Side-chain recognition of a DUF1844 protein by a nanobody

A surface made of helices and loops poses a mixed chemical problem. A binder must cover nonpolar side chains closely enough to exclude water, while leaving nearby charges and backbone groups either solvated or paired. The surface in this case belonged to a DUF1844 domain-containing protein from Actinomycetes, and the binder was a nanobody of 112 residues. All structures and binding outcomes here were computed, and no affinity measurement supports them.

Target sequence: MAQEPHSTSATRDLMRLSAVEILGAHATDLMTAAAVKLGLFENTEEEQDLAEARILIEALAGLINAAAPQLGHHHAAPLRDGLSTLQKAFREAQEIPDPPGEGPGEGQSRRR

Starting nanobody sequence: EVQLVESGGGLVQAGGSLRLSCVASGIAFEFIPMAWYRQPPGNERDWVATIRISKTEYADSVKGRFTVSRDNAKNTLYLQMNSLEPEDTATYYCWDDVRKIWGQGTLVTVSS

In silico complex, binder last:
């Protein structure tokens, strides 16, 4: 594949990034990946895989919970909003909903 | 059907400013890595800037003069272009890195 659009190699230069930058970059990658696995985009609708989405959302929630104190409110808020949107979309995609509090990333918030 | 529509281009004097907009149709806009590219007359399409969730990157030729941003509530990507130079003359395109689609482009002409 051609290098157009811009390569993601800059986001993988771990030797030059601060921990906060690394955590933020990974959180954004996990958000997009989870949205893909949820089939939220027209080109990914047939690729829906709720088992994969659950894993990604659970990991994303853990990352955000760990990183939020270091990121500060202004930087963490978009990530929390995105997580909430993904959790809602996950529940709406389930044929049989998880019990309350047992959806992906919900146990992380409650200190399982 | 998902589409991207750019606007805000026009004729501007060197040293001036323009703000481009790219309105995306479809859902889950907040999770999409988006980019701006430009195609000078008779040349290849060049990368300008990328935004992933809220993290931004810029081509060296536009750093400090251009700012990419997004308004997720309006499904809109922006490019604020300041200190414009004749070399910035191009058709500007937005790019959706999940759905792999281009907008129709908006022409920016910078006169000396």
């Amino acid at each position: 594949m051609a290098q157009e659009p811009h390569s993601t190699s800059a986001t993988r230069d771990l030797m030059r990034l601060s921990a906060v930058e690394i955590l933020g970059a990974h959180a954004t990658d996990l958000m997009t990946a989870a949205a893909v696995k949820l089939g939220l985009f027209e080109n990914t609708e047939e690729e829906q895989d709720l088992a994969e989405a659950r894993i990604l959302i659970e990991a994303l929630a853990g990352l955000i919970n760990a990183a939020a104190p270091q990121l500060g409110h202004h930087h963490a808020a978009p990530l929390r909003d995105g997580l909430s949107t993904l959790q809602k979309a996950f529940r709406e995609a389930q044929e049989i909903p998880d019990p309350p509090g047992e959806g992906p990333g919900e146990g992380q918030s409650r200190r399982r | 059907e998902v589409q991207l529509v750019e606007s805000g281009g026009g004729l501007v004097q060197a040293g001036g400013s323009l703000r481009l907009s790219c309105v995306a149709s479809g859902i889950a806009f907040e999770f999409i890595p988006m980019a701006w590219y430009r195609q000078p007359p008779g040349n290849e399409r060049d990368w300008v800037a990328t935004i992933r969730i809220s993290k931004t990157e810029y081509a060296d030729s536009v750093k400090g003069r251009f700012t990419v941003s997004r308004d997720n509530a309006k499904n809109t990507l922006y490019l604020q272009m300041n200190s414009l130079e004749p070399e910035d003359t191009a058709t500007y395109y937005c790019w959706d890195d999940v759905r792999k689609i281009w907008g129709q482009g908006t022409l920016v002409t910078v006169s000396s």

Residues are numbered sequentially along each chain, not by an antibody convention. In the starting model, the nanobody's three binding loops (CDR1, CDR2 and CDR3) and part of its framework met the target. Each trial made substitutions in the parent sequence, meaning the best nanobody up to that point, and was compared with it.

Trial 1. Phe31→Asp + Ile53→Leu caused a large decrease in predicted affinity. In the parent, Phe31 of CDR1 lay against target Met31, Ala35, Phe41, Gly82, Thr85 and Leu86, while Ile53 of CDR2 touched target Thr28 and Met31. The variant could not be placed reliably. A carboxylate would be costly to bury in such a nonpolar site, although the effects of the two substitutions could not be separated.

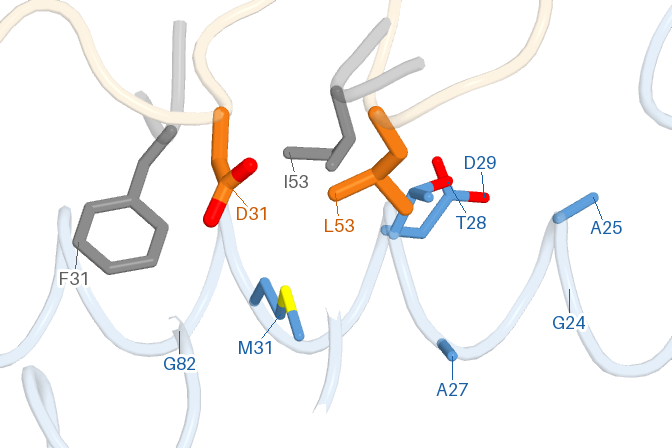
Phe31→Asp + Ile53→Leu, overlaid on the parent's pose near target Thr28, Met31 and Gly82, with old side chains gray, new ones orange and target residues blue. Here and below, any dashes link polar atoms that lie close in one sampled model; the text goes by what most predictions agree on, which may be fewer bonds.

Trial 2. Val98→Gly was predicted to be deleterious. This CDR3 valine had rested on target Phe41 and formed a backbone hydrogen bond to target Asn43, and no dependable binding geometry emerged without it. Glycine probably both removed a nonpolar contact and loosened the backbone that made the bond.

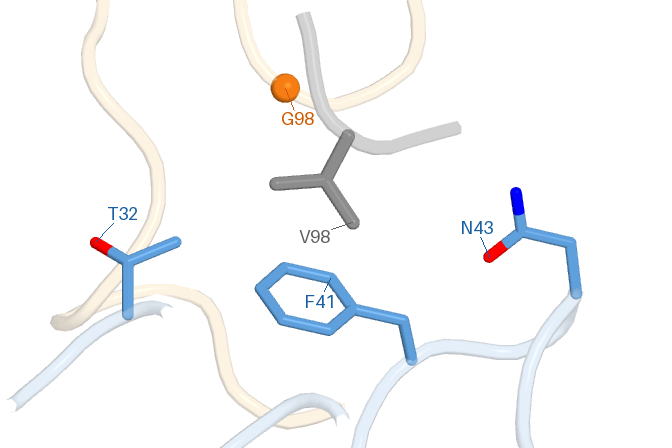
Val98→Gly beside target Thr32, Phe41 and Asn43.

Trial 3. Ile27→Phe + Asp97→Ile was predicted to diminish binding. Ile27 of CDR1 had contacted target Leu40, whereas Asp97 of CDR3 only grazed target Pro5. The variant's orientation was uncertain, so neither the bulkier ring nor the lost charge could be singled out.

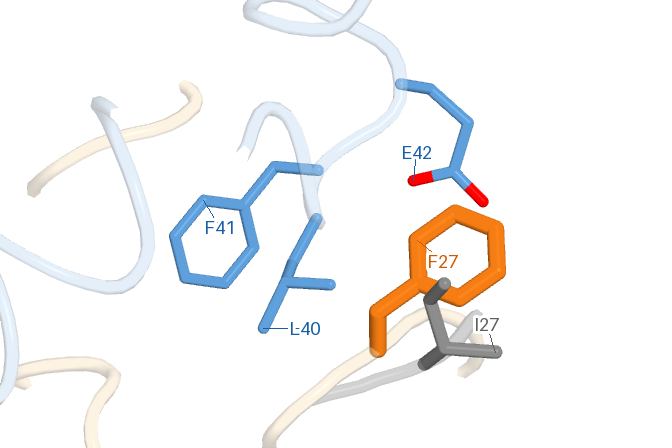
Ile27→Phe, overlaid on the parent's pose near target Leu40, Phe41 and Glu42.

Trial 4. With Ile53→Val + Arg99→Gln, predicted affinity increased, and the variant became the parent sequence. Valine kept the contacts with target Thr28 and Met31 despite having one carbon fewer. In CDR3, Arg99's salt bridge to target Glu42 gave way to glutamine lying against target Asn43. Binder Lys55 also reached target Gly24, while binder Tyr37 left target Glu4. The salt bridge was evidently dispensable in this combination, but the trial did not show which substitution helped.

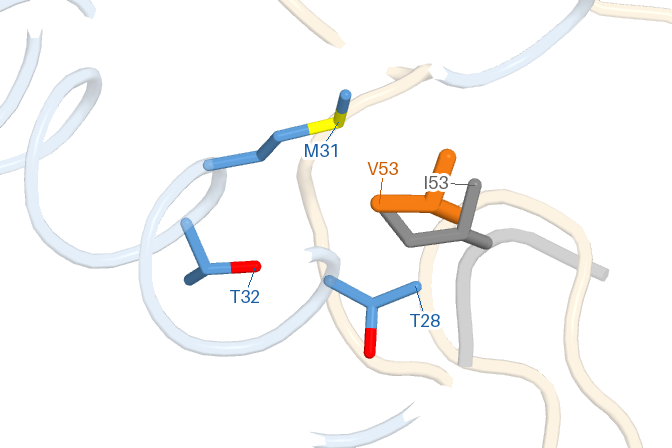
Ile53→Val beside target Thr28, Met31 and Thr32.

Trial 5. Ile27→Val was predicted to be neutral and was not retained. The shorter side chain merely brushed target Leu40 and Phe41, where isoleucine had sat against Leu40. That contact apparently contributed little.

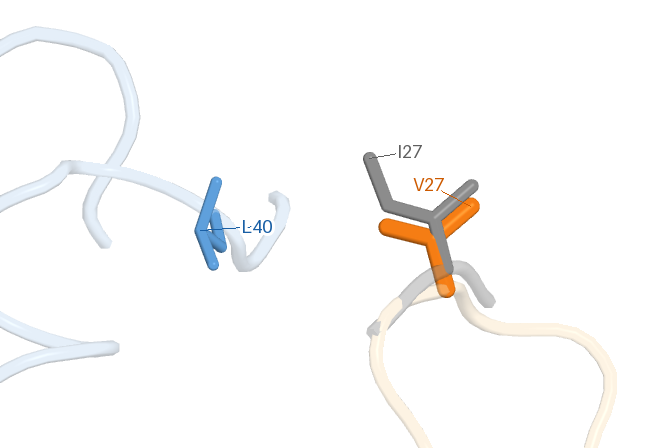
Ile27→Val next to target Leu40.

Trial 6. Predicted affinity decreased sharply with Phe31→Trp + Arg52→Ser. The pair replaced the ring seated among target Met31, Ala35, Gly82, Thr85 and Leu86, and removed the CDR2 arginine's salt bridge to target Asp29. No convincing complex was obtained. The indole may have been too large for the site, the lost ion pair may have mattered, or both.

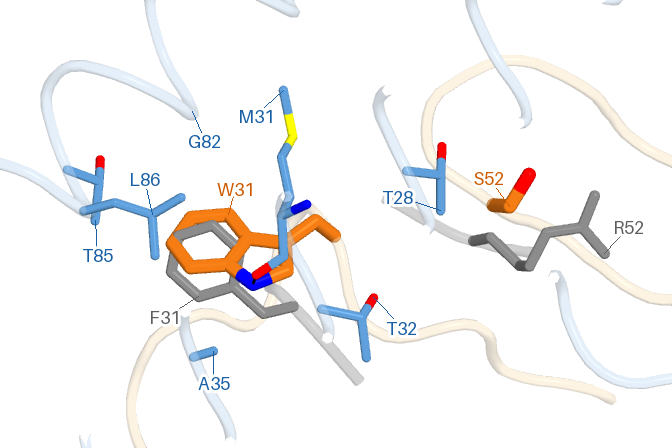
Phe31→Trp + Arg52→Ser, with target Thr28, Met31, Ala35 and Leu86 among the residues drawn.

Trial 7. Lys55→Tyr was predicted to boost binding and was carried forward. The CDR2 lysine had stretched along target Gly24, Ala25 and Thr28, whereas tyrosine settled on Ala25. Elsewhere, binder Ile27 gained contacts with target Phe41 and Glu42, and framework Trp47 with target Ser9. Glycine and alanine leave a helix face low and open, which plausibly suited a flat, rigid ring better than a flexible charged chain.

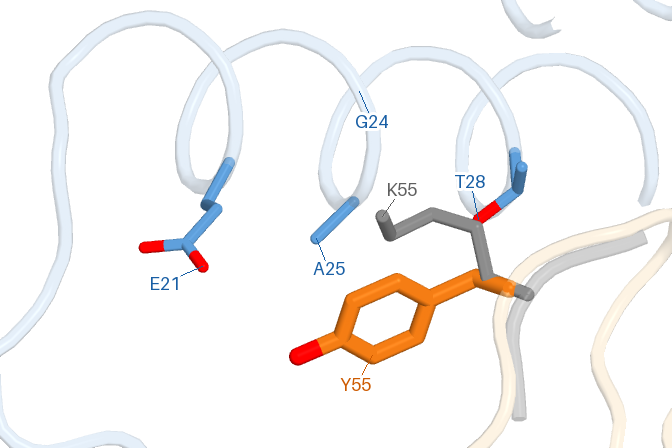
Lys55→Tyr against target Glu21, Gly24, Ala25 and Thr28.

Trial 8. Glu30→Ile + Ser54→Trp was predicted to be beneficial, and both substitutions entered the parent sequence. Ser54 in CDR2 had touched only target Pro78. Tryptophan spanned target Gly24, Leu71, His75 and Pro78 and hydrogen-bonded to the His75 backbone. Binder Arg52 gained hydrogen bonds to target Thr28 and the Ala25 backbone, and binder Tyr55 reached target Glu21, while binder Val2 and Ile27 lost contacts with the target's Leu40–Glu42 loop. In CDR1, Glu30 had skimmed target Thr85, and isoleucine found no lasting partner. An indole bridging helices was therefore the likelier source of the gain, although it was not tested alone.

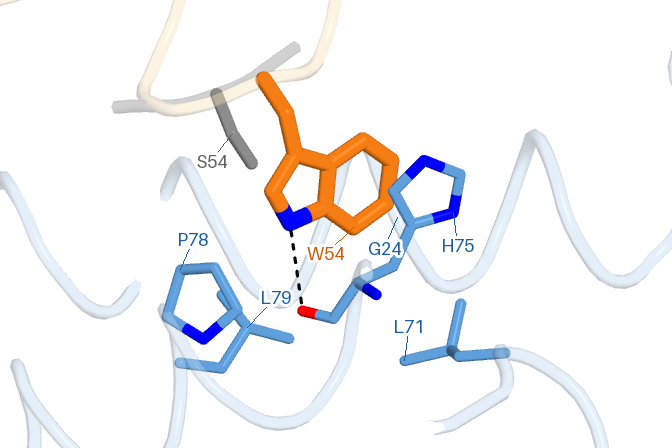
Ser54→Trp among target Gly24, Leu71, His75, Pro78 and Leu79.

Trial 9. Pro33→Ser + Val98→Ile was predicted to diminish binding greatly. Pro33 of CDR1 had rested on target Thr32, a contact that serine did not sustain. Ile98 preserved the contact with target Phe41 and the backbone bond to Asn43, but exchanged target Val36 for Thr32. Binder Arg52 lost both of its recently gained hydrogen bonds and simply lay against target Thr28. Either substitution could have caused the disturbance.

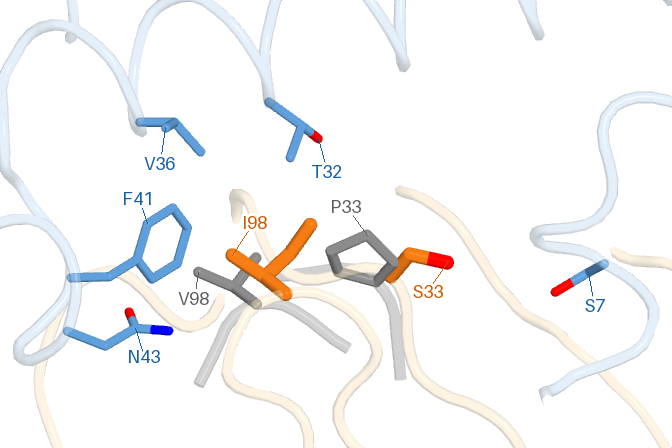
Pro33→Ser + Val98→Ile near target Thr32, Val36, Phe41 and Asn43.

Trial 10. A steep decrease in predicted affinity followed Tyr55→Glu. The ring had covered target Glu21, Gly24 and Ala25, whereas glutamate formed a salt bridge with target Arg12. Binder Trp54 lost target Leu71 and Pro78, binder Val53 met Pro78 instead, and binder Arg52 lost its bond to target Thr28. The ion pair apparently could not repay the loss of a ring that also helped to seat its neighbors.

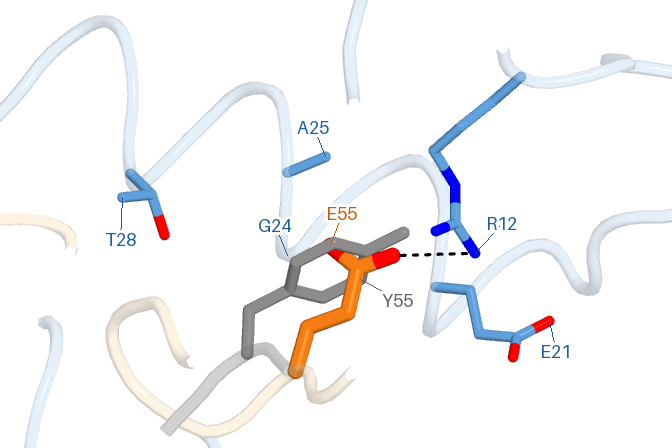
Tyr55→Glu with target Arg12, Glu21, Gly24 and Ala25.

Trial 11. Val53→Ile, a return to the starting residue, was predicted to be strongly deleterious. Both side chains contacted target Thr28 and Met31, so the partners of this position did not explain the result. However, binder Arg52 lost its bond to the target Ala25 backbone and gained a packing contact with Thr28. The extra carbon may have displaced CDR2 slightly, a reading consistent with the gain in trial 4.

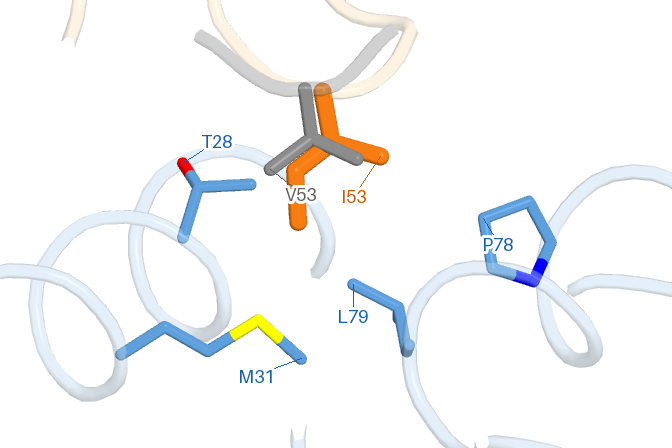
Val53→Ile beside target Thr28, Met31, Pro78 and Leu79.

Trial 12. Asp97→Glu decreased predicted affinity. The charge was conserved, and a marginal contact with target Thr8 became an equally marginal one with Ser9. These contacts offered no explanation, though aspartate may have helped to shape CDR3.

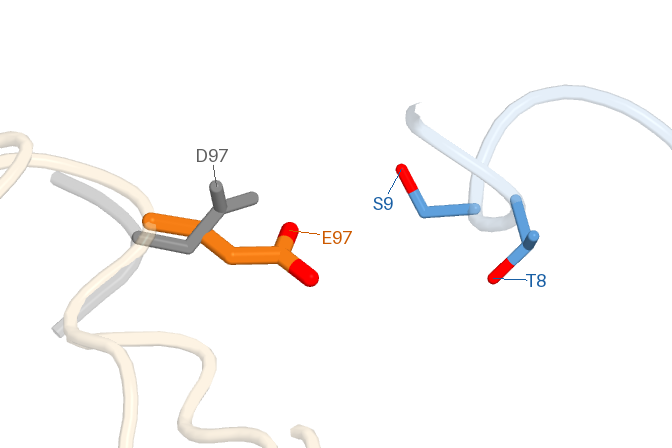
Asp97→Glu near target Thr8 and Ser9.

Trial 13. Pro33→Ser alone produced a large decrease in predicted affinity. The contact with target Thr32 again disappeared, and this substitution was thus sufficient to account for a loss like that in trial 9. Proline probably supplied both a small nonpolar surface and a restraint on the CDR1 backbone, neither of which serine could offer.

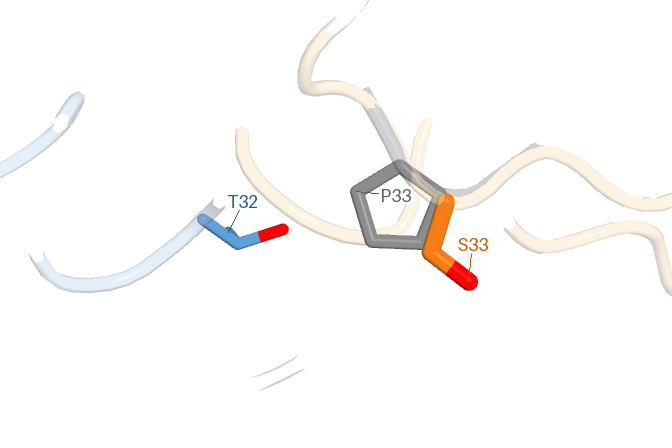
Pro33→Ser opposite target Thr32.

Trial 14. Ala28→Pro + Pro33→Ser was predicted to diminish binding markedly. In CDR1, Pro28 added target Leu40 to alanine's contact with Phe41, and binder Val2 regained target Glu42. Ser33 still failed to engage target Thr32, while binder Trp54 lost target Leu71 and Pro78 and binder Arg52 lost its bond to target Thr28. A proline elsewhere in the loop thus did not make up for the one removed.

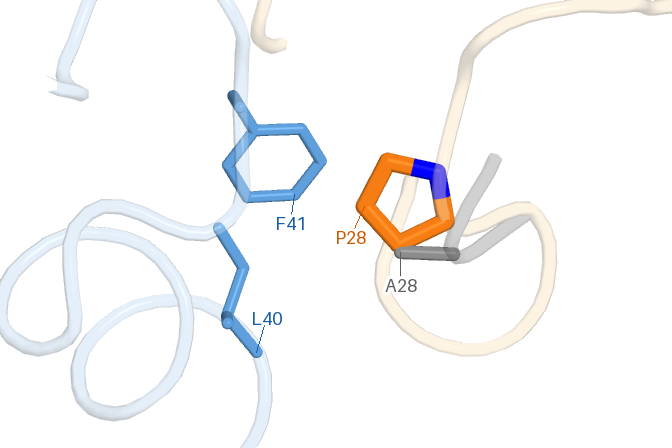
Ala28→Pro beside target Leu40 and Phe41.

Trial 15. For Tyr55→Ser, predicted affinity decreased greatly. Serine retained a hydroxyl group but lacked the ring that had lain over target Glu21, Gly24 and Ala25, and the variant had no well-defined placement. Together with the lysine and glutamate results, this suggested that the ring was the useful feature.

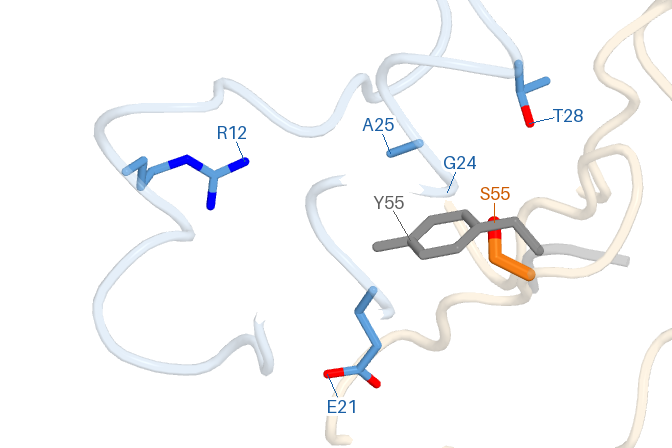
Tyr55→Ser near target Glu21, Gly24 and Ala25.

Trial 16. Tyr55→Asn + Trp95→Leu was predicted to be highly deleterious. Asparagine touched target Glu21 and Gly24 and hydrogen-bonded to the Glu21 backbone, but left Ala25. In CDR3, leucine did not maintain Trp95's contacts with target Glu4 and Pro5. Binder Pro33, Tyr37 and Arg52 also lost interactions, despite new contacts from binder Ile30 and Val53. The outcome agreed with a preference for tyrosine at position 55 and left the separate value of Trp95 unresolved.

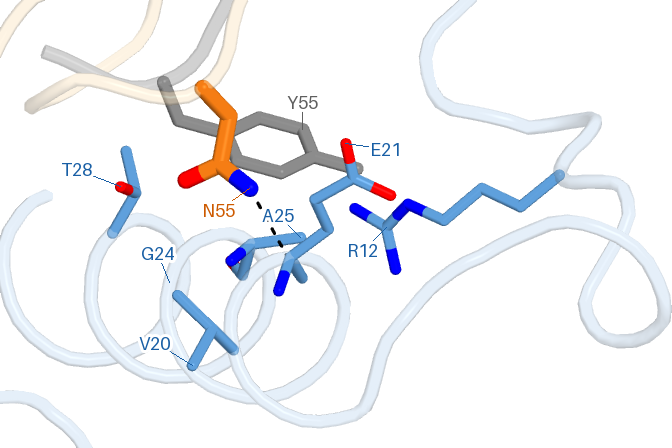
Tyr55→Asn near target Val20, Glu21, Gly24 and Ala25.

The best design overall came from trial 8 and carried Glu30→Ile + Ile53→Val + Ser54→Trp + Lys55→Tyr + Arg99→Gln. Its predicted affinity was far above that of the starting nanobody, and its interface was modelled with confidence.

Final nanobody sequence: EVQLVESGGGLVQAGGSLRLSCVASGIAFIFIPMAWYRQPPGNERDWVATIRVWYTEYADSVKGRFTVSRDNAKNTLYLQMNSLEPEDTATYYCWDDVQKIWGQGTLVTVSS

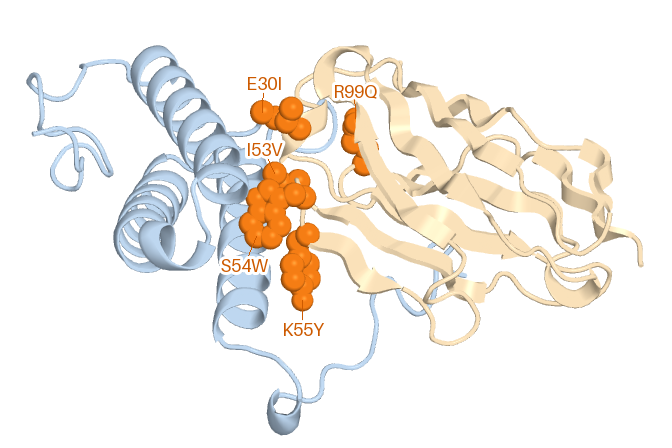
The final complex, with the target pale blue, the nanobody pale orange and side chains that differ from the start as orange spheres.

The predictions favored shape-matched rings and compact nonpolar residues on this target. The clearest single-substitution evidence supported binder Tyr55 over target Gly24 and Ala25, Val53 against target Thr28 and Met31, Pro33 on target Thr32, and Val98 on target Phe41. Binder Phe31 near target Met31 and Leu86, Trp54 between target Gly24 and Pro78, and Arg52 paired with target Asp29 also carried the modelled interface, but were varied only in combinations. Binder Tyr37, Trp47, Trp95 and Trp102 lined the target's N-terminal loop, with little direct testing.

The calculations argued against charged or small polar residues at binder position 55, extra bulk at 53, serine at 33, glycine at 98 and glutamate at 97. They favored preserving close packing across CDR1 and CDR2 over gaining an isolated salt bridge or hydrogen bond at its expense.